Changing a nanobody against a bacterial DUF4041 domain-containing protein

Target sequence: MLDELADEFGYMQAGMELKKARERTRLMISTRTAATCDYVEAVRSMTAINFVADAFNGKVDTVLTNVKHDNYGTLAQQIKDAYALVNHLGKPFKDARILPEYLQARLEELHWATVAHELKMKEREWTCYI

Starting nanobody sequence: QVQLQESGGGLVQAGDSLRLSCAASGRINSNYNMGWFRQAPGKEREFVAGIGWIDGSTHYADFVKGRFTISRDNVKNTVYLQMNSLKPEDTAVYYCAALRVVYRGRRIIDHPYWGQGTQVTVSS

The two are predicted to dock like this:
Amino acid sequence: MLDELADEFGYMQAGMELKKARERTRLMISTRTAATCDYVEAVRSMTAINFVADAFNGKVDTVLTNVKHDNYGTLAQQIKDAYALVNHLGKPFKDARILPEYLQARLEELHWATVAHELKMKEREWTCYI
Amino acid sequence: QVQLQESGGGLVQAGDSLRLSCAASGRINSNYNMGWFRQAPGKEREFVAGIGWIDGSTHYADFVKGRFTISRDNVKNTVYLQMNSLKPEDTAVYYCAALRVVYRGRRIIDHPYWGQGTQVTVSS
């Protein structure tokens, strides 16, 4: 499974990857590639998109505050559940929905947040492990 | 290959001061946590002091009680342990250590390095 040539990420590099992931999600919101709907009229379209994006982002931001040791899988499932719920609730608004690419972007954000957290914790425990 | 070289040990009287140095090779750079451990005969190696690379924070074992100070010179790639008010119970081989923690291939991997040690002997 492990690639012998895989990149190594110290705490600083993991933090940079997290920053990149956050910037990517911000860009997807501003370029309107995070969510979509089937309204033709621009104001209704933008309103529906903004509602599902805000609902999803609120849920995801809350999940991200709970990063702890070895809980990536639990938090990732909570984000996936939020994705399914928000998209279900968006159906009556001309299928307003979060796009799969945005779900993956938020999961990548969680991944790097978890990696950065683990590296920080391991470094602070250094005096006990040597 | 030896990447850490301690110096500055020796024989001193109780109450004296001594400064240990640990020169790191260019491969062990300022992105490593650095620290000092000691081992007296018949005892387990124990932590003395450490300095973190991320925030420069310092940590000391309880028995230090403010007598020792760890510092780092990133230009010289060297870590120091200033030992004041030395006691006979400080007699030990003092080891420099370096640790880097990385994420690679979905695993957290640590890379510890040890020096060969320098003898500190405190006579009463």
């Amino acid at each position: 499974m492990l690639d012998e040539l895989a990149d190594e990420f110290g705490y600083m590099q993991a933090g940079m990857e997290l920053k990149k992931a956050r910037e990517r999600t911000r860009l997807m919101i501003s370029t309107r590639t995070a969510a979509t709907c089937d309204y033709v009229e621009a104001v209704r379209s933008m309103t529906a998109i903004n509602f599902v994006a805000d609902a999803f982002n609120g849920k995801v931001d809350t999940v991200l505050t709970n990063v702890k040791h070895d809980n990536y899988g639990t938090l990732a499932q909570q984000i996936k559940d939020a994705y399914a719920l928000v998209n279900h609730l968006g159906k009556p608004f001309k299928d307003a929905r979060i796009l799969p690419e945005y779900l993956q972007a938020r999961l990548e954000e969680l991944h790097w947040a978890t990696v950065a957290h683990e590296l920080k914790m391991k470094e602070r425990e250094w005096t006990c492990y040597i | 290959q030896v990447q850490l070289q301690e110096s500055g040990g020796g024989l001193v009287q109780a109450g004296d001061s001594l400064r240990l140095s640990c020169a790191a090779s260019g491969r062990i750079n300022s992105n490593y946590n650095m620290g000092w451990f000691r081992q007296a005969p018949g005892k387990e190696r124990e932590f003395v002091a450490g300095i973190g690379w991320i925030d420069g924070s310092t940590h000391y074992a309880d028995f230090v009680k403010g007598r020792f100070t760890i510092s780092r010179d990133n230009v010289k790639n060297t870590v120091y342990l200033q030992m004041n008010s030395l006691k006979p119970e400080d007699t030990a081989v003092y080891y420099c250590a370096a640790l880097r923690v990385v994420y690679r291939g979905r695993r957290i991997i640590d890379h510890p390095y040890w020096g060969q040690g320098t003898q500190v002997t405190v006579s009463s």

The site joins the target's acidic N-terminal stretch, D3 to Y11, with its largely helical C-terminal stretch, H111 to I130. At the start, the binder's CDR3 reaches both, CDR1 and CDR2 lie near target E123, and framework residues F37 and F47 touch the target's last few residues. Numbering runs sequentially along each chain and follows no antibody scheme.

All structures and changes in binding here are predicted, not measured. Each step alters the template, meaning the best design so far, and is compared with it. Changed residues always belong to the binder.

Step 1. R104Y/R106W replaces two CDR3 arginines. R104 hydrogen-bonds to the backbone of target E4 and rests against A6 and E8, while R106 has no lasting contact. What is modeled in this case is a double aromatic substitution, and it appears to impair binding severely. No reliable pose emerges. Losing positive charge beside an acidic stretch is a plausible cause, though the two changes cannot be separated. The template stays.

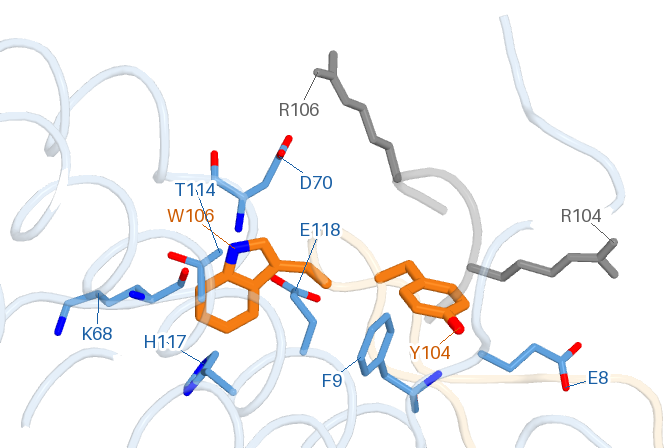
R104Y/R106W is laid onto the template's pose near target E8, F9 and E118, with old side chains gray, new ones orange and target residues blue. Only one of the repeated predictions is pictured each time, with dashes for its possible hydrogen bonds; some don't hold up in repeat predictions, and the text doesn't count them.

Step 2. L99F alters a CDR3 leucine that lies against target W126. With L99F applied, predicted binding is reduced, and the change is dropped. The variant has no dependable placement, so the reason is uncertain, but a rigid ring may fit poorly beside the tryptophan.

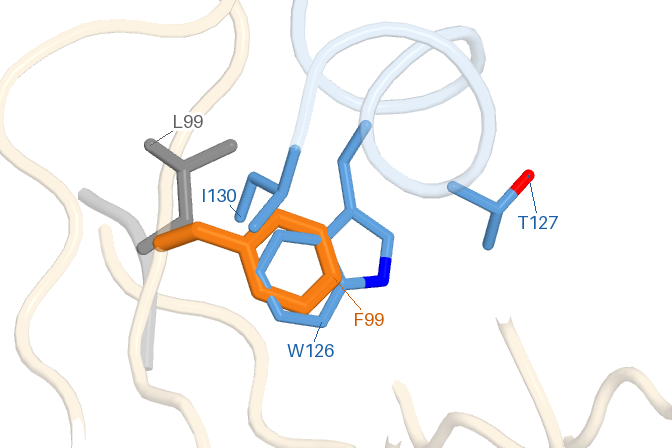
L99F is laid onto the template's pose beside target W126, T127 and I130.

Step 3. L99K puts lysine in place of the same leucine on target W126. Introduced into the binder, it gives a predicted affinity that is improved. K99 hydrogen-bonds to the backbone of target K122, the pose shifts, and binder I54 gains contact with target M12. A slender, flexible chain ending in an amine probably reaches a backbone carbonyl that neither leucine nor phenylalanine can bond to. L99K enters the template.

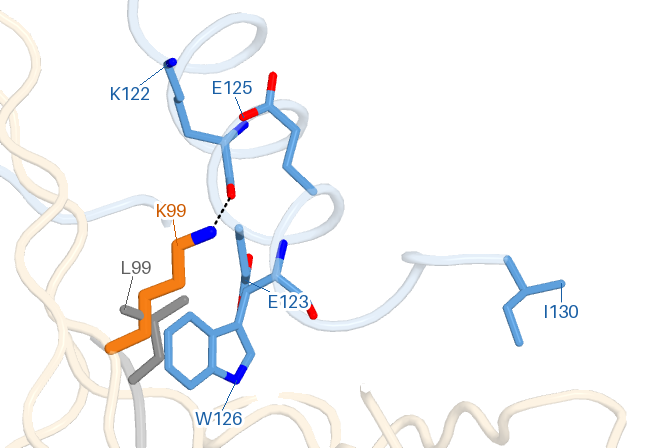
L99K is shown with target K122, E123, E125 and W126.

Step 4. V101Q/R106I changes two CDR3 positions. V101 sits against target L119, K122 and E123, and R106 makes no steady contact. The modeled pair appears to impair binding greatly, and no credible complex forms. Glutamine may be too long and polar for the valine's place, but the loss of R106 could also contribute. Neither change is kept.

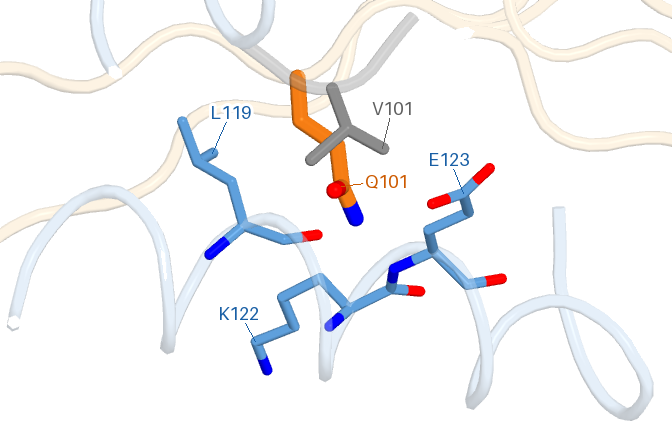
V101Q is shown with target L119, K122 and E123.

Step 5. Y103I replaces a CDR3 tyrosine that shares a backbone hydrogen bond with target F9 and nestles among F9, H111, W112, V115 and L119. With Y103I applied, binding is expected to be much reduced, and the template stands. The pose becomes unreliable. Isoleucine is hydrophobic too, but it is shorter and branched, and it probably cannot fill the pocket where the target's two stretches meet.

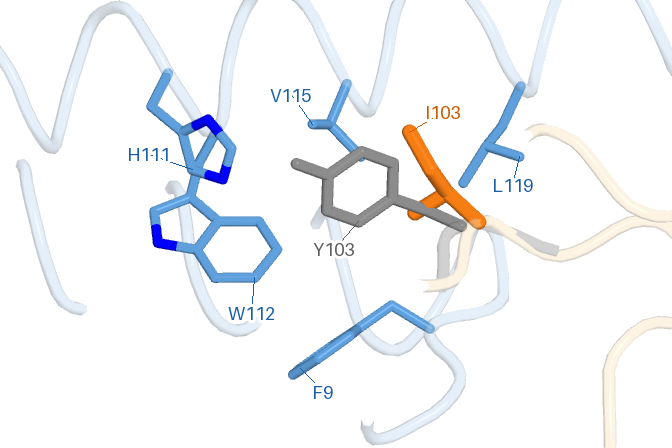
Y103I is shown with target F9, H111, W112, V115 and L119.

Step 6. N33S shortens a CDR1 asparagine that only grazes target E123 in the current pose. The computed affinity is improved. S33 hydrogen-bonds to E123 and touches target W126. Nearby, binder W53 gains a backbone hydrogen bond to E123, K99 settles against E123, and H59 meets target R124. The small hydroxyl side chain seems to let the surfaces close up. N33S is carried forward.

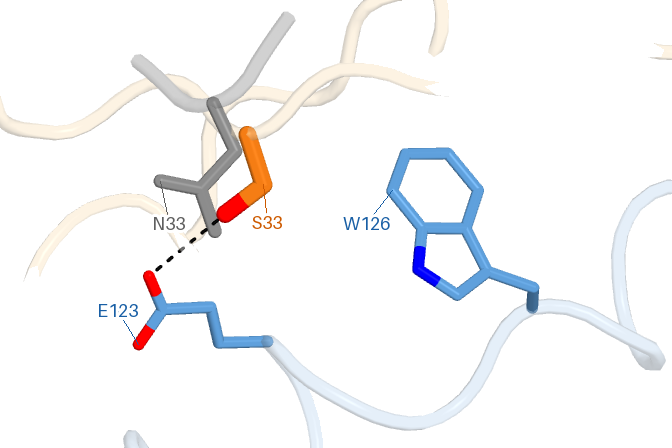
N33S is shown with target E123 and W126.

Step 7. S33D replaces that serine, with its bond to target E123 and its contact with W126. What is modeled here is an acidic residue at position 33, and it appears to impair binding sharply. D33 still touches W126, but its carboxylate lies close to that of E123. Repulsion has likely replaced the hydrogen bond. S33 remains.

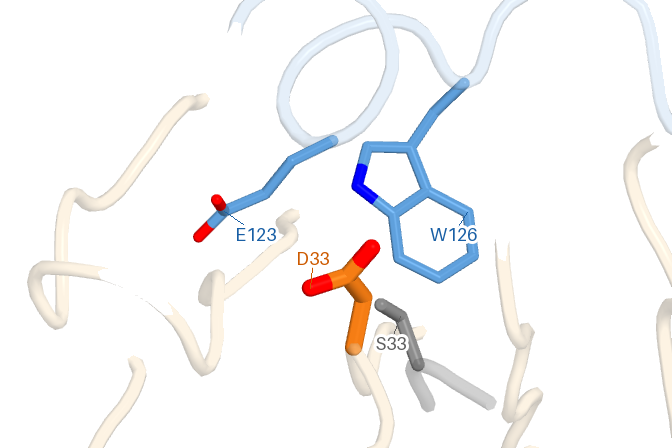
S33D is shown with target E123 and W126.

Step 8. G52N/V102A enlarges a CDR2 glycine that just brushes target E123 and trims a CDR3 valine resting on target E8 and F9. With both applied, predicted binding is greatly reduced, and both are discarded. No trustworthy pose results. Crowding near E123 and lost packing on the N-terminal loop are each possible causes.

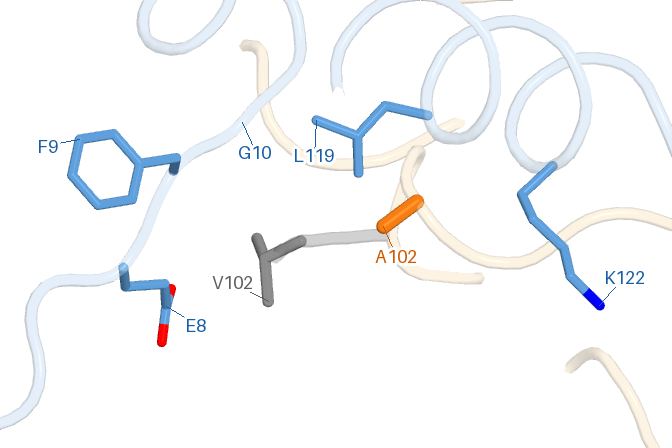
V102A is laid onto the template's pose near target E8, F9 and L119.

Step 9. S33R/R104P replaces the serine that bonds to target E123 and touches W126, along with the arginine that contacts target A6 and now forms a salt bridge with E8. Introduced together, they give a predicted affinity that is badly compromised, with no settled pose. Arginine may be too large for position 33 despite its complementary charge, while proline removes the salt bridge and constrains CDR3. Either could be responsible, and the template is unchanged.

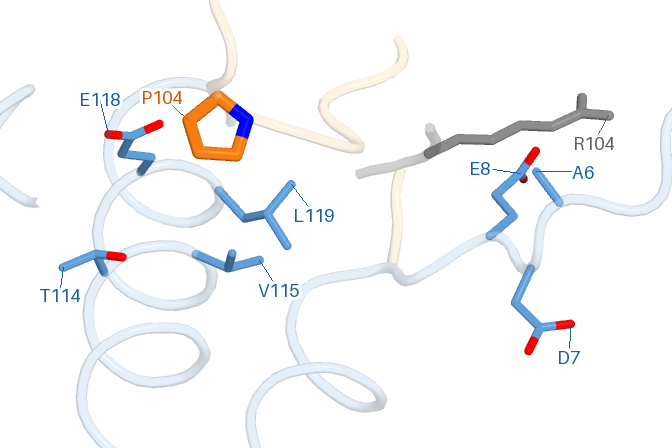
R104P is laid onto the template's pose near target A6, D7 and E8.

Step 10. I108T alters a CDR3 isoleucine lying across target E118, L119 and K122. In the model, it appears to leave binding about the same. T108 keeps those contacts, although binder Y103 loses a hydrogen bond to target H111 and its contact with W112. Threonine shares isoleucine's branched shape, which may suffice on this partly charged surface. The template keeps I108.

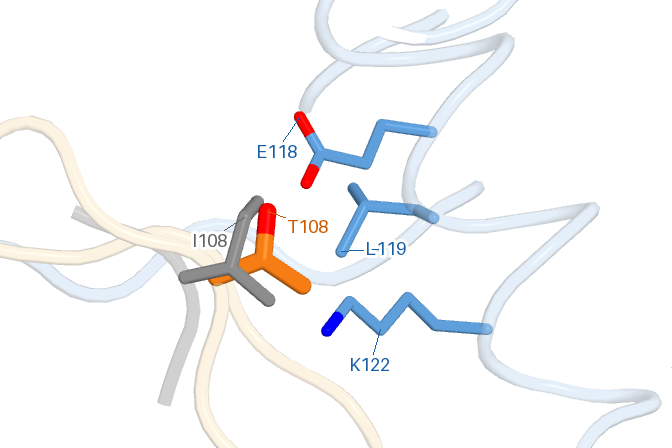
I108T is shown with target E118, L119 and K122.

Step 11. Y32H/W53Y changes a CDR1 tyrosine with no stable target contact and a CDR2 tryptophan whose backbone bonds to target E123. With the pair applied, predicted binding is enhanced. H32 also stays clear of the target, while Y53 keeps the backbone bond and adds packing against E123. The smaller ring may sit better there, but an indirect effect of H32 cannot be excluded. Both join the template.

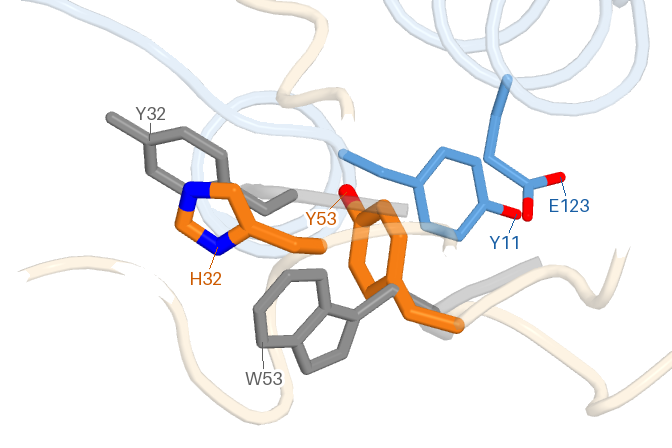
Y32H/W53Y is shown with target Y11 and E123.

Step 12. G50S/D110E lengthens a CDR2 glycine that scarcely reaches target W126 and a CDR3 aspartate that hydrogen-bonds to and rests on target Y129. Together they give a computed affinity that is improved. S50 now presses on W126, and E110 keeps the hydrogen bond to Y129 without the packing. Serine may fill a small gap beside the tryptophan, though neither change is tested alone. Both are carried forward.

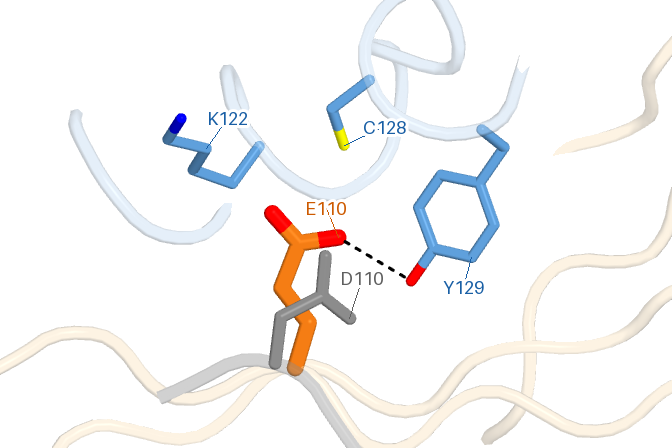
D110E is shown with target K122, C128 and Y129.

Step 13. K99R/G105R introduces two arginines into CDR3. K99 by now bonds to the backbone of target K122 and E125 and lies against E123, W126 and Y129, while G105 has no steady contact. The modeled pair appears to impair binding and is not kept. R99 adds a bond to the E123 backbone but leaves Y129, and R105 finds no partner. Binder H59 gains a hydrogen bond to target R124, but binder D55 loses its salt bridge to R124, and S33 loses its bond to the E123 backbone. The broader arginine tip may disturb this network, although R105 could share the responsibility.

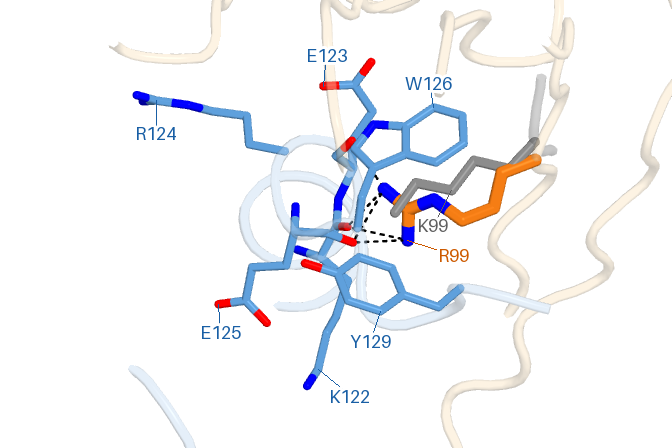
K99R is shown with target K122, E123, R124, E125, W126 and Y129.

Step 14. I54R replaces a CDR2 isoleucine in contact with target Y11, K120 and E123. With I54R applied, binding is expected to be strongly reduced. R54 retains only the contact with Y11. This spot seems to suit a compact hydrophobic group, and a positive charge may be unwelcome near K120. I54 stays.

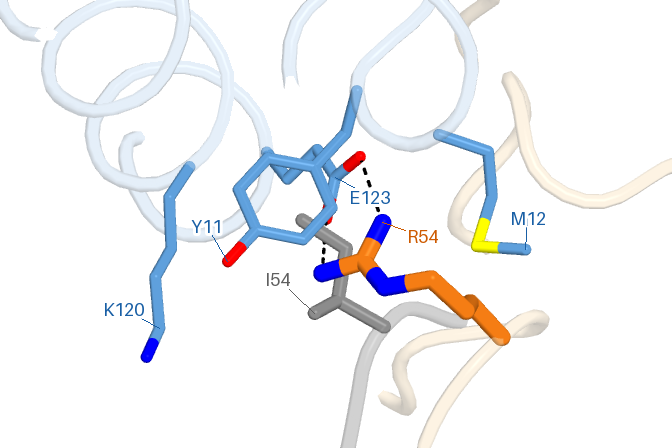
I54R is shown with target Y11, M12, K120 and E123.

Step 15. P112W changes the binder's CDR3 proline that rests on target Y129. Introduced into the binder, it gives a predicted affinity that is roughly conserved. The new tryptophan and binder S33 both pick up contact with target W126, but S33 loses its bond to the E123 backbone and K99 leaves Y129. Gains and losses seem to cancel, and the proline is retained.

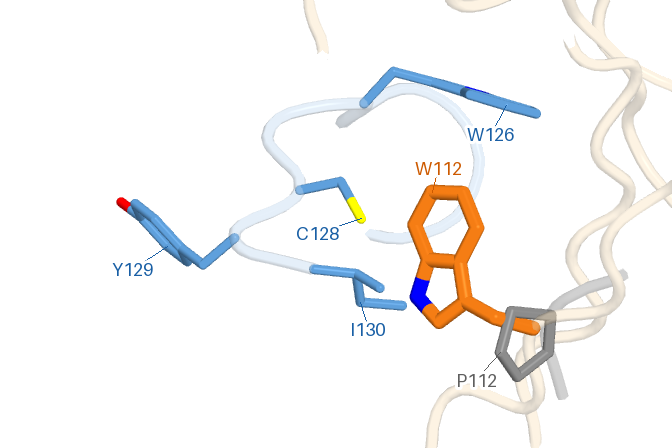
P112W is shown with target W126, C128, Y129 and I130.

Step 16. P112H replaces the same proline on target Y129. What is modeled in this case is a smaller, polar ring, and it appears to leave binding largely unaffected. The histidine makes no lasting contact, binder K99 and W114 come off Y129, and S33 loses its bond to the target E123 backbone. The contacts do not explain why these losses cost so little. The template stays.

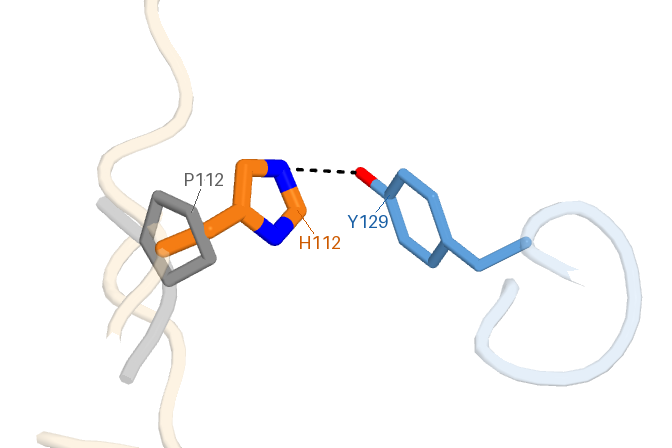
P112H is shown with target Y129.

Step 17. G52K/A98L enlarges two small residues, G52 in CDR2 at the edge of target E123 and A98 in CDR3 at the edge of target W126. With both applied, predicted binding falls steeply, and neither is adopted. No convincing pose is found. One or both positions may lack room for a long side chain.

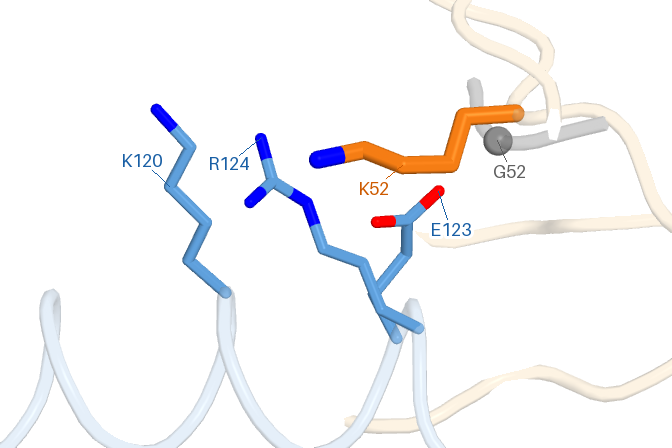
G52K is laid onto the template's pose near target K120, E123 and R124.

Step 18. S33N restores the starting asparagine in place of a serine that now bonds to both the side chain and the backbone of target E123. The computed affinity is compromised. N33 touches E123 but makes neither bond. Binder Y53 loses its packing on E123, K99 leaves target Y129, and D55 trades its salt bridge with target R124 for one with K120. As in steps 6 and 7, a small, neutral hydrogen-bond donor seems to fit best. S33 is kept.

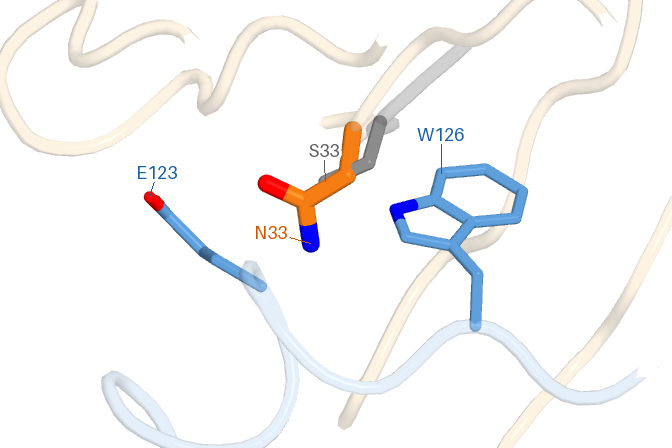
S33N is shown with target E123 and W126.

The best design is the template from step 12, carrying Y32H/N33S/G50S/W53Y/L99K/D110E. Its interface is modeled with confidence, and it is predicted to bind far better than the starting nanobody.

Final sequence: QVQLQESGGGLVQAGDSLRLSCAASGRINSNHSMGWFRQAPGKEREFVASIGYIDGSTHYADFVKGRFTISRDNVKNTVYLQMNSLKPEDTAVYYCAAKRVVYRGRRIIEHPYWGQGTQVTVSS

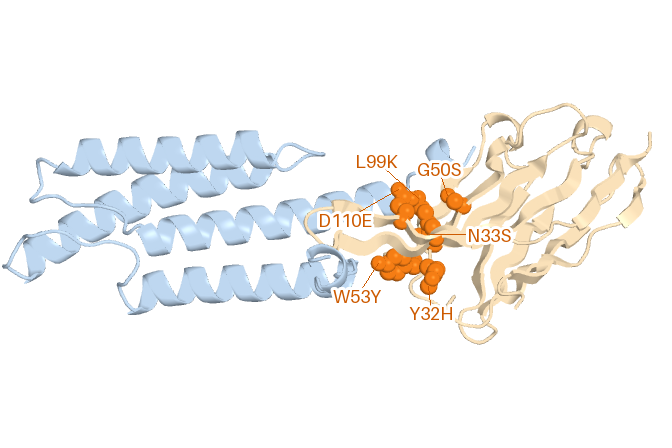
The whole final complex is shown with the target pale blue, the binder pale orange and the side chains that differ from the start as orange spheres.

The predictions favor an aromatic anchor at binder position 103, where tyrosine fills the pocket of target F9, H111, W112, V115 and L119. They also favor a close polar fit around target E123, with a small hydroxyl at binder position 33, a lysine at 99 reaching the backbone of target K122 and E125, and a compact hydrophobic residue at 54. Binder D55 and R104 pair with target R124 and E8, and V101 and V102 pack beside the anchor, though none of these four is tested alone. Y53, S50 and E110, each favored as part of a pair, meet target E123, W126 and Y129 respectively, and framework F37, F47 and W114 help cover those last two rings.

Binder positions 108 and 112 tolerate the changes tried, without predicted gain. The predictions argue against isoleucine at 103, aspartate or asparagine at 33, phenylalanine at 99 and arginine at 54. More tentatively, since the evidence comes from paired changes, they also argue against enlarging G52 or A98, putting arginine at 33 or 99, and giving up V101, V102, R104 or R106.